The target is a plasmid stabilization protein from Gammaproteobacteria: MRMIKTRFYIQQLQMILKYIALDNPYAALGFEKELQAKLNLVLTQPYLCRASRYMDDPSYRDLIHQGYTLIYKIHKDHLLLLDIFKWQVR

The starting binder is a nanobody, numbered sequentially along its chain: DVQLVESGGGLVQPGGSLRLSCAASGFTFNLLSMGWFRQAPGKEREFIGAIRIPWGLIWYAYSEKGRFTISRDNSKNTLYLQMNSLRPEDTAVYYCAAEISNRILDRYEWYWGQGTLVTVSS

Structure prediction before any mutation:
């Protein structure tokens, strides 16, 4: 099973990593490394994460990482990474 | 200029319903999310729920018990909050908020409406 990252997902992850790195560059590296480890596990067990509570389609899953929500969709031959975000009050 | 204007607040009896509206203008690019918050007197601002614009995904605060429904019209200029089975503890100022990505400053920016007061009392 392959992992496919949307352009939007890549852009959002890059913005998050830059934000974290302004505070602590080592925290940004840790965030990315630990996220990749979780994604590698998801590739072997695609239904490990909970079904998205916002969609009626169980093929959409929510991966929680350090308060961020990563949304992916399960296809027969790949995982599609759609988005990563955190809703925050200013 | 980016503007968010809430309307539809007022006095309602317990068990009643209200629909809040948020008219958005000046958002033409980089809009990521819109959502609803509330602040009761003496309490911190509380997240209710939001819509993620690129995917149309709607999510609610974990504490939300299914009484509130978020929607957005086909023009995508107005966000709604349908509130049913209202209780006195729902009394608060309700705020609309929007999130954009500021790619020049590599940060997320938040815009807030003025709020609309909802009072639930007999």
């Amino acid at each position: 099973m392959r992992m496919i990252k949307t352009r939007f997902y890549i852009q959002q992850l890059q913005m998050i990593l830059k934000y974290i790195a302004l505070d602590n560059p080592y925290a940004a590296l840790g965030f990315e490394k630990e996220l990749q480890a979780k994604l590698n596990l998801v590739l072997t067990q695609p239904y490990l994460c909970r079904a998205s509570r916002y969609m009626d389609d169980p093929s959409y899953r929510d991966l929680i990482h350090q308060g961020y929500t990563l949304i992916y969709k399960i296809h027969k031959d790949h995982l599609l990474l759609l988005d990563i975000f955190k809703w925050q009050v200013r | 200029d980016v503007q968010l204007v809430e309307s539809g607040g007022g006095l309602v009896q317990p068990g009643g319903s209200l629909r809040l509206s948020c008219a958005a203008s000046g958002f033409t690019f980089n809009l990521l999310s819109m959502g609803w918050f509330r602040q009761a007197p003496g309490k911190e601002r509380e997240f209710i729920g939001a819509i993620r614009i690129p995917w149309g995904l709607i999510w609610y605060a974990y504490s939300e018990k299914g009484r509130f429904t978020i929607s957005r019209d086909n023009s995508k200029n107005t966000l709604y909050l349908q509130m049913n089975s209202l209780r006195p503890e729902d009394t608060a100022v309700y705020y609309c908020a929007a999130e954009i990505s500021n790619r020049i400053l590599d940060r997320y920016e938040w815009y807030w409406g003025q709020g609309t007061l909802v009072t639930v009392s007999s």

Every structure and outcome here is a computed prediction, not a laboratory measurement.

Trial 1 combines R52L, D106T and Y108T. The binder's Arg52 forms a salt bridge with target Asp83 and rests on Phe85. Binder Asp106 pairs with target Lys18, and binder Tyr108 hydrogen-bonds to target Gln12 and lies against Met15. The variant's predicted affinity sinks far below the baseline, here the starting design. No reliable binding pose emerges, plausibly because so much polar pairing is removed at once.

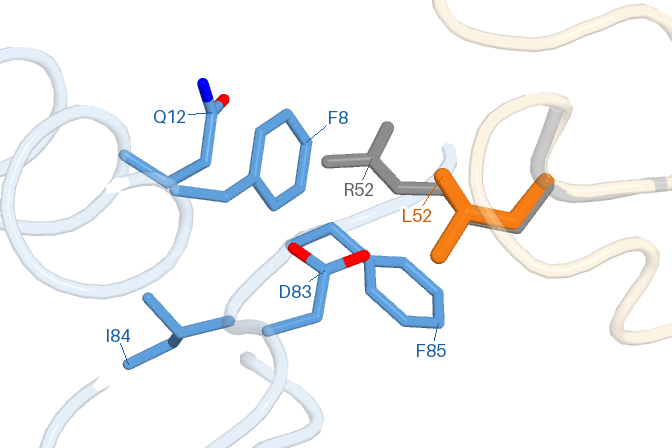
R52L is overlaid on the earlier pose near target Asp83 and Phe85, with the old side chain gray, the new one orange and target residues blue. Dashes in these pictures mark polar contacts in a single prediction; the description keeps to bonds found in a majority of the models.

Trial 2 makes S33I, at a CDR1 serine that touches target Trp87. This variant is predicted to bind about as well as the baseline. Isoleucine meets the same ring, while binder Trp59 loses target Phe85, which may offset any gain from the added nonpolar surface.

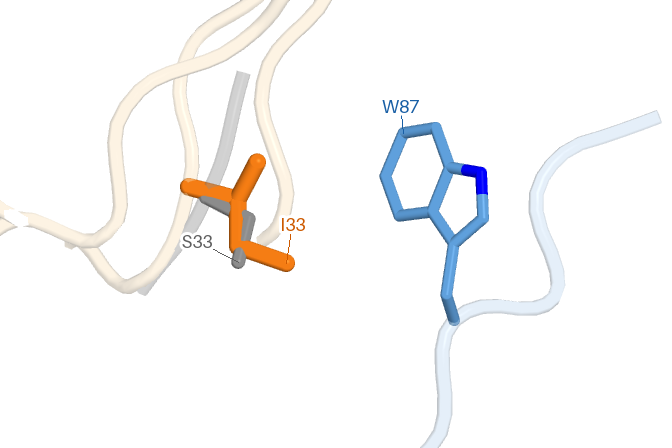
S33I is shown beside target Trp87.

Trial 3 brings together M34F, R52N and D106H. Binder Met34 has no steady target contact, whereas the other two residues pair with target Asp83 and Lys18. The expected effect is to weaken binding. The pose is uncertain, but neither replacement retains the charge its salt bridge needs, a possible cause.

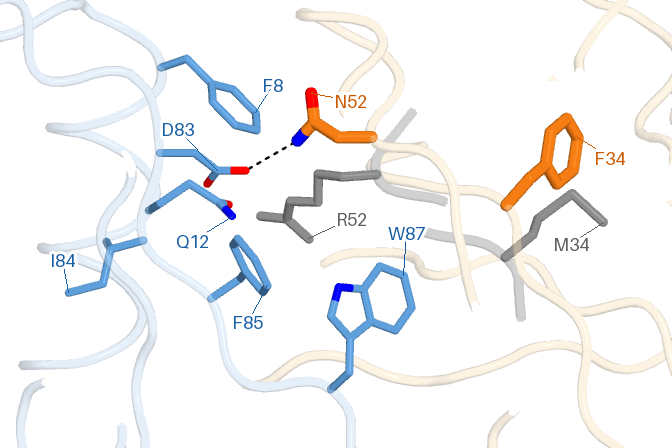
R52N and M34F are shown with target Asp83, Phe85 and Trp87.

Trial 4 makes R52K, N102Y and Y108I, replacing the arginine at target Asp83, an asparagine grazing Met15, and the tyrosine at Gln12 and Met15. Under these substitutions, interaction with the target is predicted to be disfavoured. No dependable pose explains why, though a positive charge at binder position 52 seems insufficient in this combination.

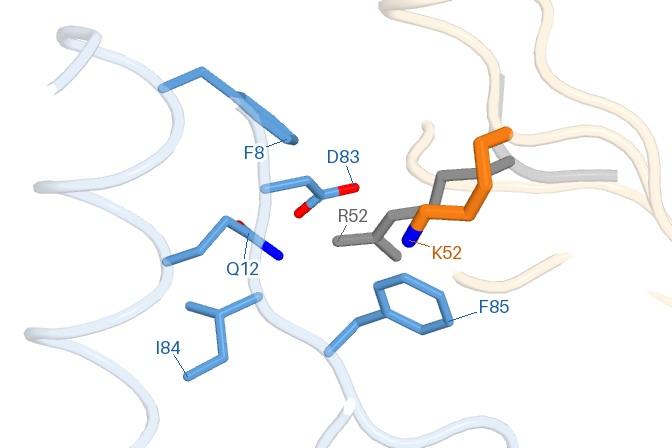
R52K is shown near target Gln12, Asp83 and Phe85.

Trial 5 introduces G35Y, R52H and P54I. Along with the partner of target Asp83, it changes a glycine without steady target contact and a proline on target Phe8. Computed affinity falls far below the baseline. The binder cannot be placed with confidence; mostly neutral histidine may replace arginine poorly, and tyrosine may crowd the glycine's site.

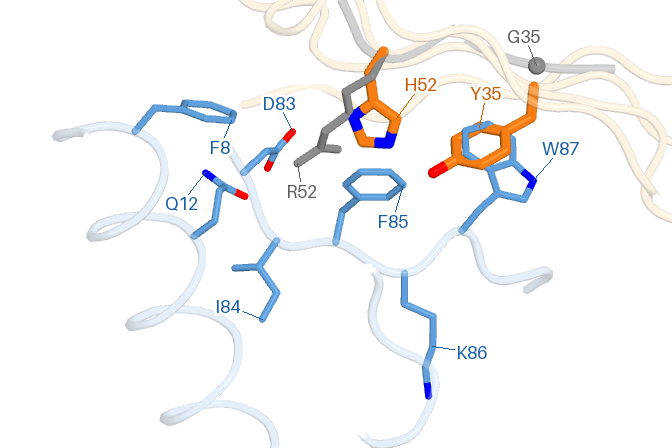
R52H and G35Y are overlaid on the earlier pose near target Asp83, Phe85 and Trp87.

Trial 6 makes L32D, S33W and Y108F, where leucine touches target Phe8, serine Trp87, and tyrosine Gln12 and Met15. In predicted binding, this variant is much like the baseline. The aspartate leaves target Phe8 and only brushes Gln12, the tryptophan covers Phe85 and Trp87, and the phenylalanine meets Met15 and Ile16. Binder Arg103 takes over hydrogen bonding to target Gln12, so gains and losses may cancel.

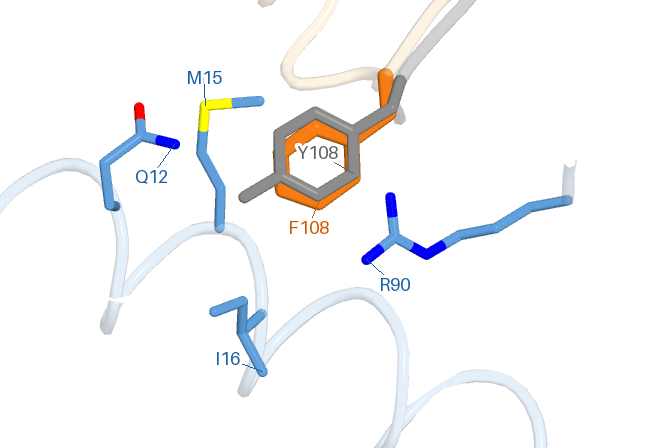
Y108F is shown with target Gln12, Met15 and Ile16.

Trial 7 makes W110D, at a CDR3 tryptophan lying against target Trp87. What this does to modelled binding is strengthen it, and the variant becomes the baseline. Aspartate hydrogen-bonds to target Trp87, although binder Phe47 loses that ring. Target Arg90 gains a salt bridge with binder Glu99 and contact with binder Tyr108, while binder Leu57 reaches target Tyr54. A smaller, polar residue may let the target's terminal loop settle more comfortably.

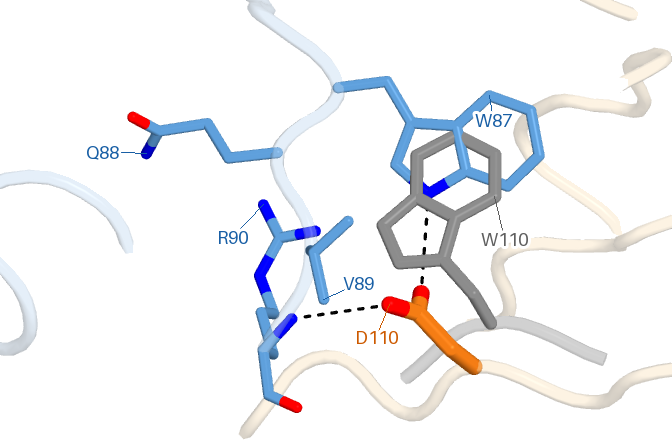
W110D is shown beside target Trp87, Gln88, Val89 and Arg90.

Trial 8 combines S33P, A97S and S101D. Binder Ser33 and Ala97 both touch target Trp87, and binder Ser101 grazes target Met15. Interaction is predicted to be strongly disfavoured. With no trustworthy pose, causes are guesses: proline may distort CDR1, and the added polarity may suit these nonpolar neighbours poorly.

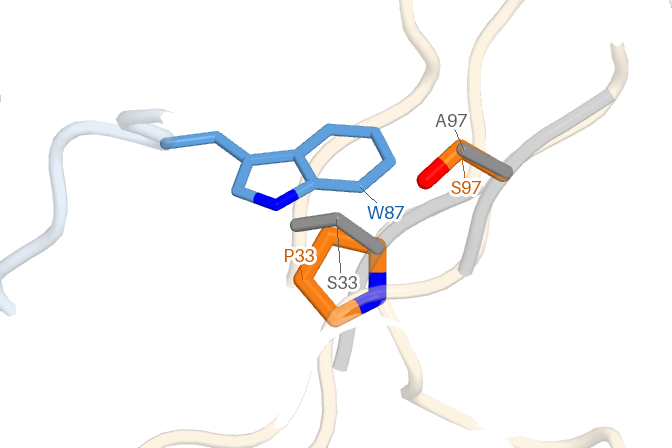
S33P and A97S are overlaid on the earlier pose beside target Trp87.

Trial 9 makes E99Q, at the glutamate that rests on target Trp87 and pairs with Arg90. Predicted affinity stays roughly level with the baseline. Glutamine only skims target Lys86, and binder Tyr62 gains a hydrogen bond to target Arg50. The salt bridge thus appears dispensable, as do the recently gained contacts of binder Leu57 and Tyr108, which also disappear.

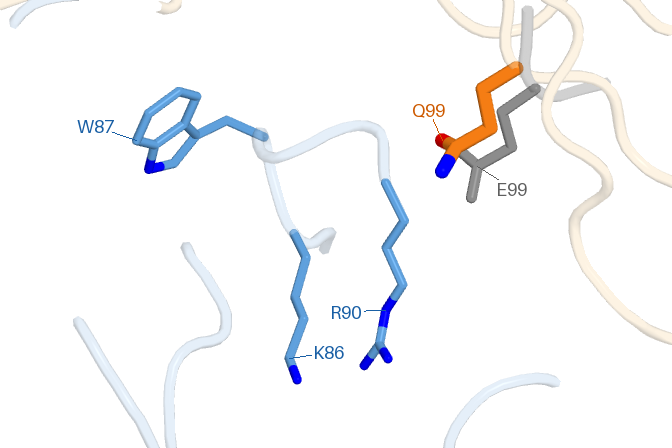
E99Q is shown with target Lys86, Trp87 and Arg90.

Trial 10 introduces P54I, R107L and D110H. The proline touches target Phe8, the arginine hardly reaches Met15, and the aspartate hydrogen-bonds to Trp87. This variant is a stronger predicted binder and becomes the baseline. Isoleucine keeps target Phe8, leucine lies along Lys18, and histidine meets Gln88 and Val89. Binder Phe47 regains target Trp87, and target Arg90 trades binder Glu99 and Tyr108 for framework Phe37 and Arg45. Better packing, including leucine against lysine's hydrocarbon stem, may explain the gain, though no substitution is isolated.

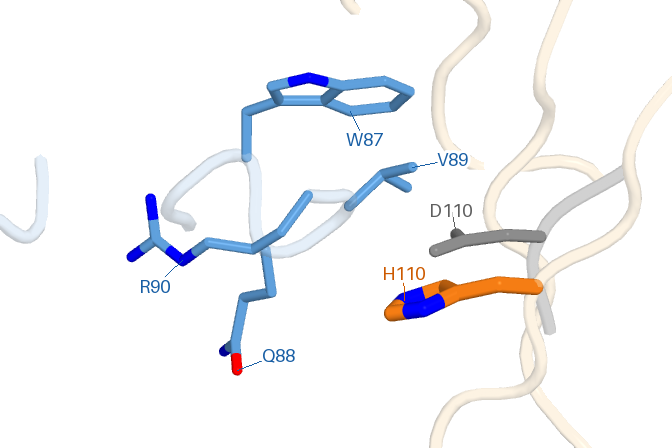
D110H is shown with target Trp87, Gln88 and Val89.

Trial 11 makes S33I, S101R and D106N. The serines touch target Trp87 and Met15 respectively, and the aspartate now only grazes Met15 and Lys18. The computed effect is to strengthen binding, so all three join the baseline. Isoleucine stays on target Trp87, arginine spans Gln11 and Met15, and asparagine remains peripheral. Binder Tyr108 also gains target Tyr19, while some contacts with the target's terminal loop lapse. Since S33I alone is neutral in trial 2, broader CDR3 coverage of the target helix is a reasonable explanation.

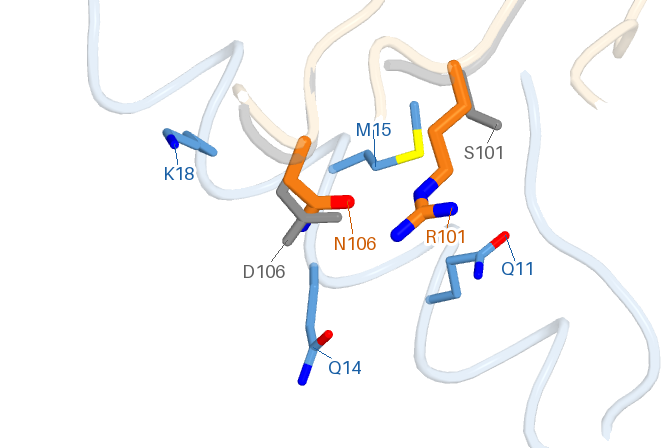
S101R and D106N are shown with target Gln11, Gln14, Met15 and Lys18.

Trial 12 combines I33Y, A50I and L105D. The isoleucine rests on target Trp87, the alanine brushes it, and the leucine makes a backbone hydrogen bond to target Lys18. Under this variant, modelled interaction is heavily disfavoured. No convincing pose forms, perhaps because two enlarged side chains crowd target Trp87 or because aspartate unsettles CDR3.

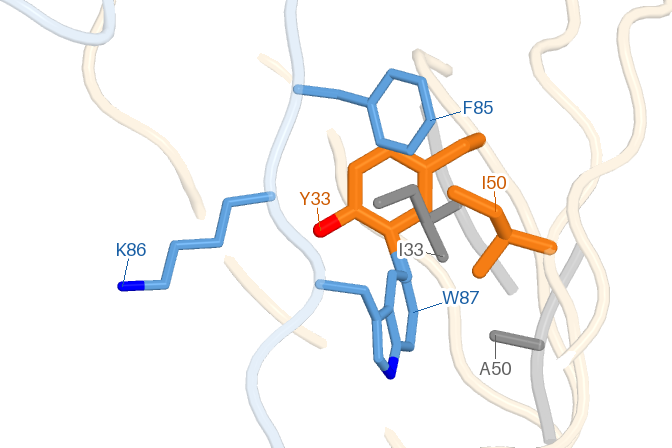
I33Y and A50I are shown near target Phe85, Lys86 and Trp87.

Trial 13 makes E99Q, I104V and Y108P. The glutamate touches target Trp87, the isoleucine has no steady partner, and the tyrosine spans target Met15 and Tyr19. Expected affinity remains about level with the baseline. Glutamine keeps target Trp87 and hydrogen-bonds to the Lys86 backbone, while valine stays unengaged. Proline retains both of tyrosine's partners, suggesting that binder position 108 need not be aromatic.

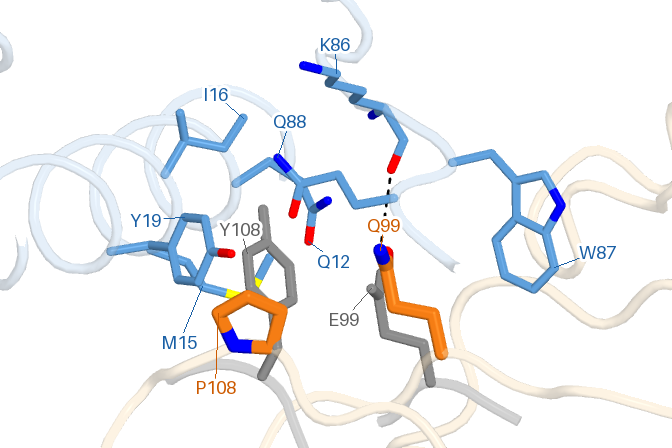
Y108P and E99Q are shown with target Met15, Tyr19, Lys86 and Trp87.

Trial 14 introduces I33S, N106D and Y108L. The isoleucine contacts target Trp87, the asparagine skims Gln14, Met15 and Lys18, and the tyrosine covers Met15 and Tyr19. This variant is predicted to be a far weaker binder than the baseline. The restored serine and aspartate make similar contacts, but leucine misses target Tyr19, and binder Arg52 loses a hydrogen bond it has acquired to target Gln12. A looser hold on the helix may be responsible.

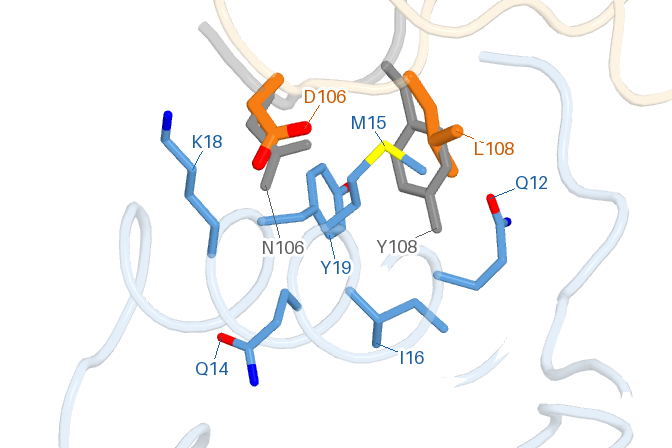
Y108L and N106D are shown with target Met15, Lys18 and Tyr19.

Trial 15 makes L105G, at the CDR3 residue with a backbone hydrogen bond to target Lys18. What this does to predicted binding is weaken it sharply. Glycine loses the bond and only brushes target Gln11 and Met15. Binder Leu107 leaves target Leu22, though binder Arg101 gains a hydrogen bond to target Gln11. Glycine can make the same backbone bonds, so leucine probably helps by holding the loop in shape.

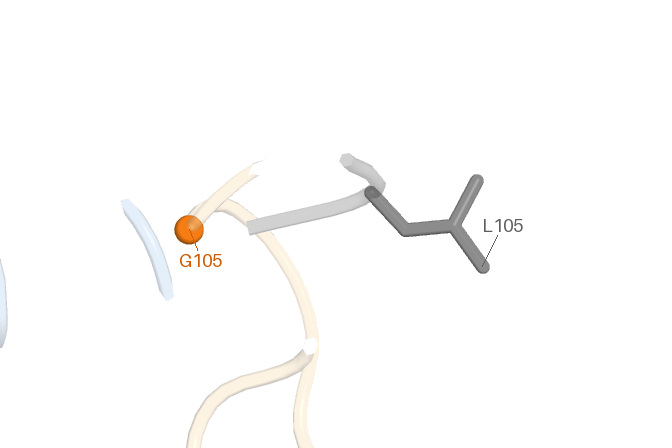
L105G is shown with the old binder overlaid on the new pose.

Trial 16 combines R52H, R101I and H110M. The first arginine engages target Gln12, Asp83 and Phe85, the second Gln11 and Met15, and the histidine Val89. Interaction is expected to be strongly disfavoured. The pose is unresolved, but the result resembles earlier losses of binder Arg52.

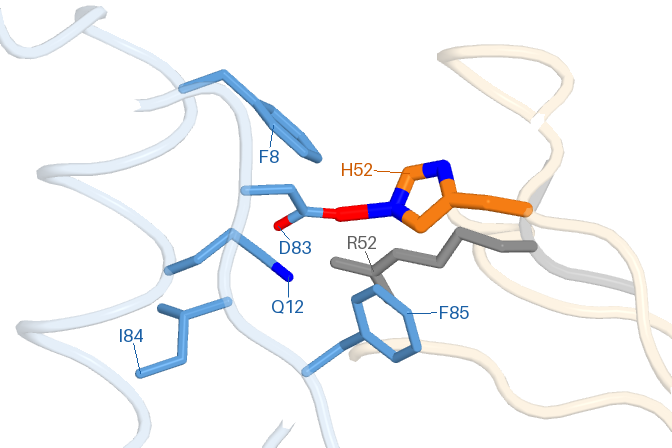
R52H is shown near target Gln12, Asp83 and Phe85.

Trial 17 makes A98V, R101T and Y108L. The alanine grazes target Trp87, the arginine covers Gln11 and Met15, and the tyrosine Met15 and Tyr19. Modelled affinity drops far below the baseline. Valine changes little, but threonine scarcely reaches target Met15, leucine again misses Tyr19, and binder Leu107 loses target Leu22. The shorter side chains seem to leave the helix poorly covered.

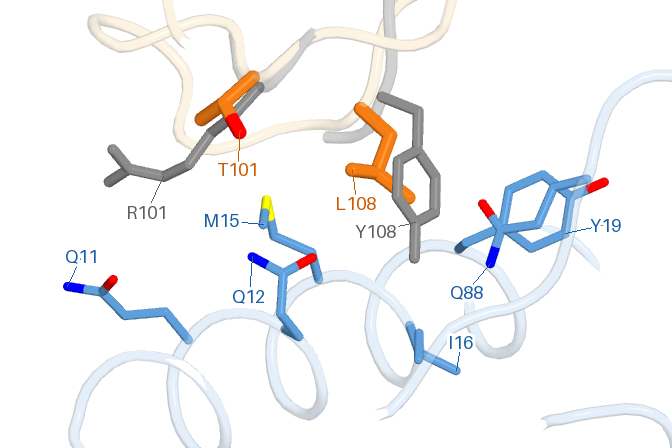
Y108L and R101T are shown with target Gln11, Met15 and Tyr19.

Trial 18 introduces I33Y, L107W and Y108F. The isoleucine touches target Trp87, the leucine Lys18 and Leu22, and the tyrosine Met15 and Tyr19. This variant is a weaker predicted binder than the baseline. Tryptophan adds target Tyr19, and phenylalanine exchanges Met15 for Arg90. Binder Tyr33, Phe37 and Ala97 all lose hold of target Trp87, suggesting that a disturbed pocket outweighs the added contacts.

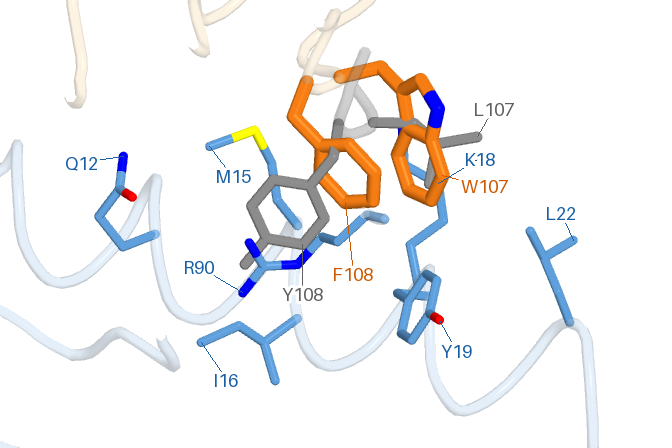
L107W and Y108F are shown with target Lys18, Tyr19, Leu22 and Arg90.

Trial 19 makes R52K, L107I and Y108F. The arginine engages target Gln12, Asp83 and Phe85, the leucine Lys18 and Leu22, and the tyrosine Met15 and Tyr19. The predicted effect is to weaken binding greatly. Lysine keeps the salt bridge but not the hydrogen bond to target Gln12, isoleucine only skims Met15, and phenylalanine shifts from Tyr19 to Ile16. Even conservative substitutions can apparently spoil the fit along the helix.

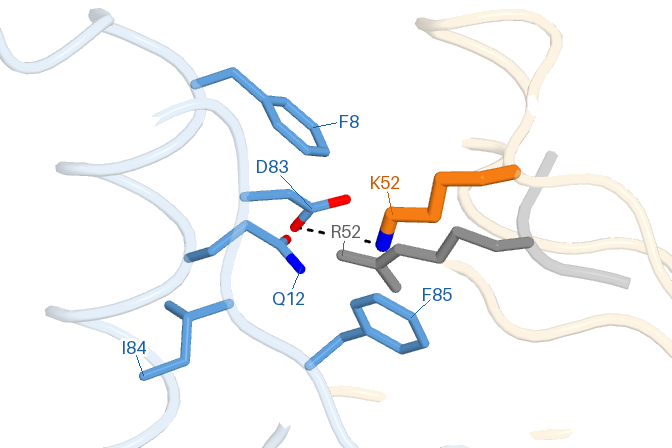
R52K is shown with target Phe8, Gln12, Asp83 and Phe85.

The best design overall comes from trial 11 and carries S33I, P54I, S101R, D106N, R107L and W110H relative to the start: DVQLVESGGGLVQPGGSLRLSCAASGFTFNLLIMGWFRQAPGKEREFIGAIRIIWGLIWYAYSEKGRFTISRDNSKNTLYLQMNSLRPEDTAVYYCAAEIRNRILNLYEHYWGQGTLVTVSS

It is predicted to bind far better than the starting nanobody, with moderate confidence in the modelled interface.

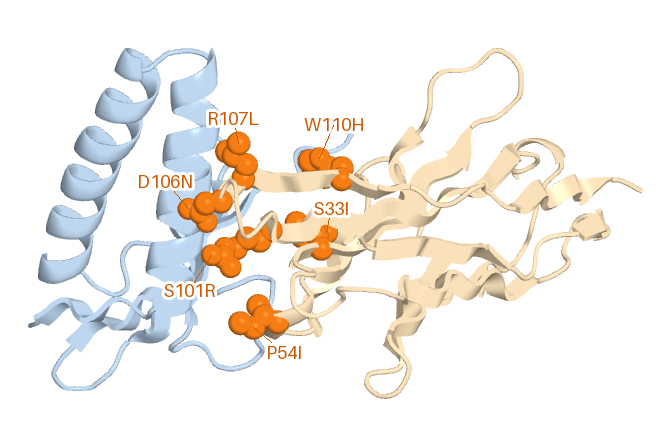
The final complex shows the target in pale blue, the binder in pale orange and the substituted side chains as orange spheres.

The predictions favour a binder that holds the target's strand, terminal loop and helix together. At the strand, they favour binder Arg52, whose charged head can bridge target Asp83 and Gln12, with nonpolar Ile54, Trp55, Leu57 and Trp59 nearby. Every variant lacking that arginine fares worse, although each has other substitutions too. Around target Trp87, they favour binder Phe37, Phe47 and Trp59 with small Ala97. Binder position 33 tolerates several sizes, though combinations containing proline or tyrosine there fare poorly, and position 110 seems to prefer a smaller, polar residue to tryptophan.

Along the target helix, the predictions favour a long side chain such as arginine at binder position 101, leucines at 105 and 107, and a residue at 108 that reaches both target Met15 and Tyr19, as tyrosine and proline do. They argue against glycine at binder position 105, against combinations that pull CDR3 away from target Tyr19 and Leu22, and against disturbing the pocket around target Trp87.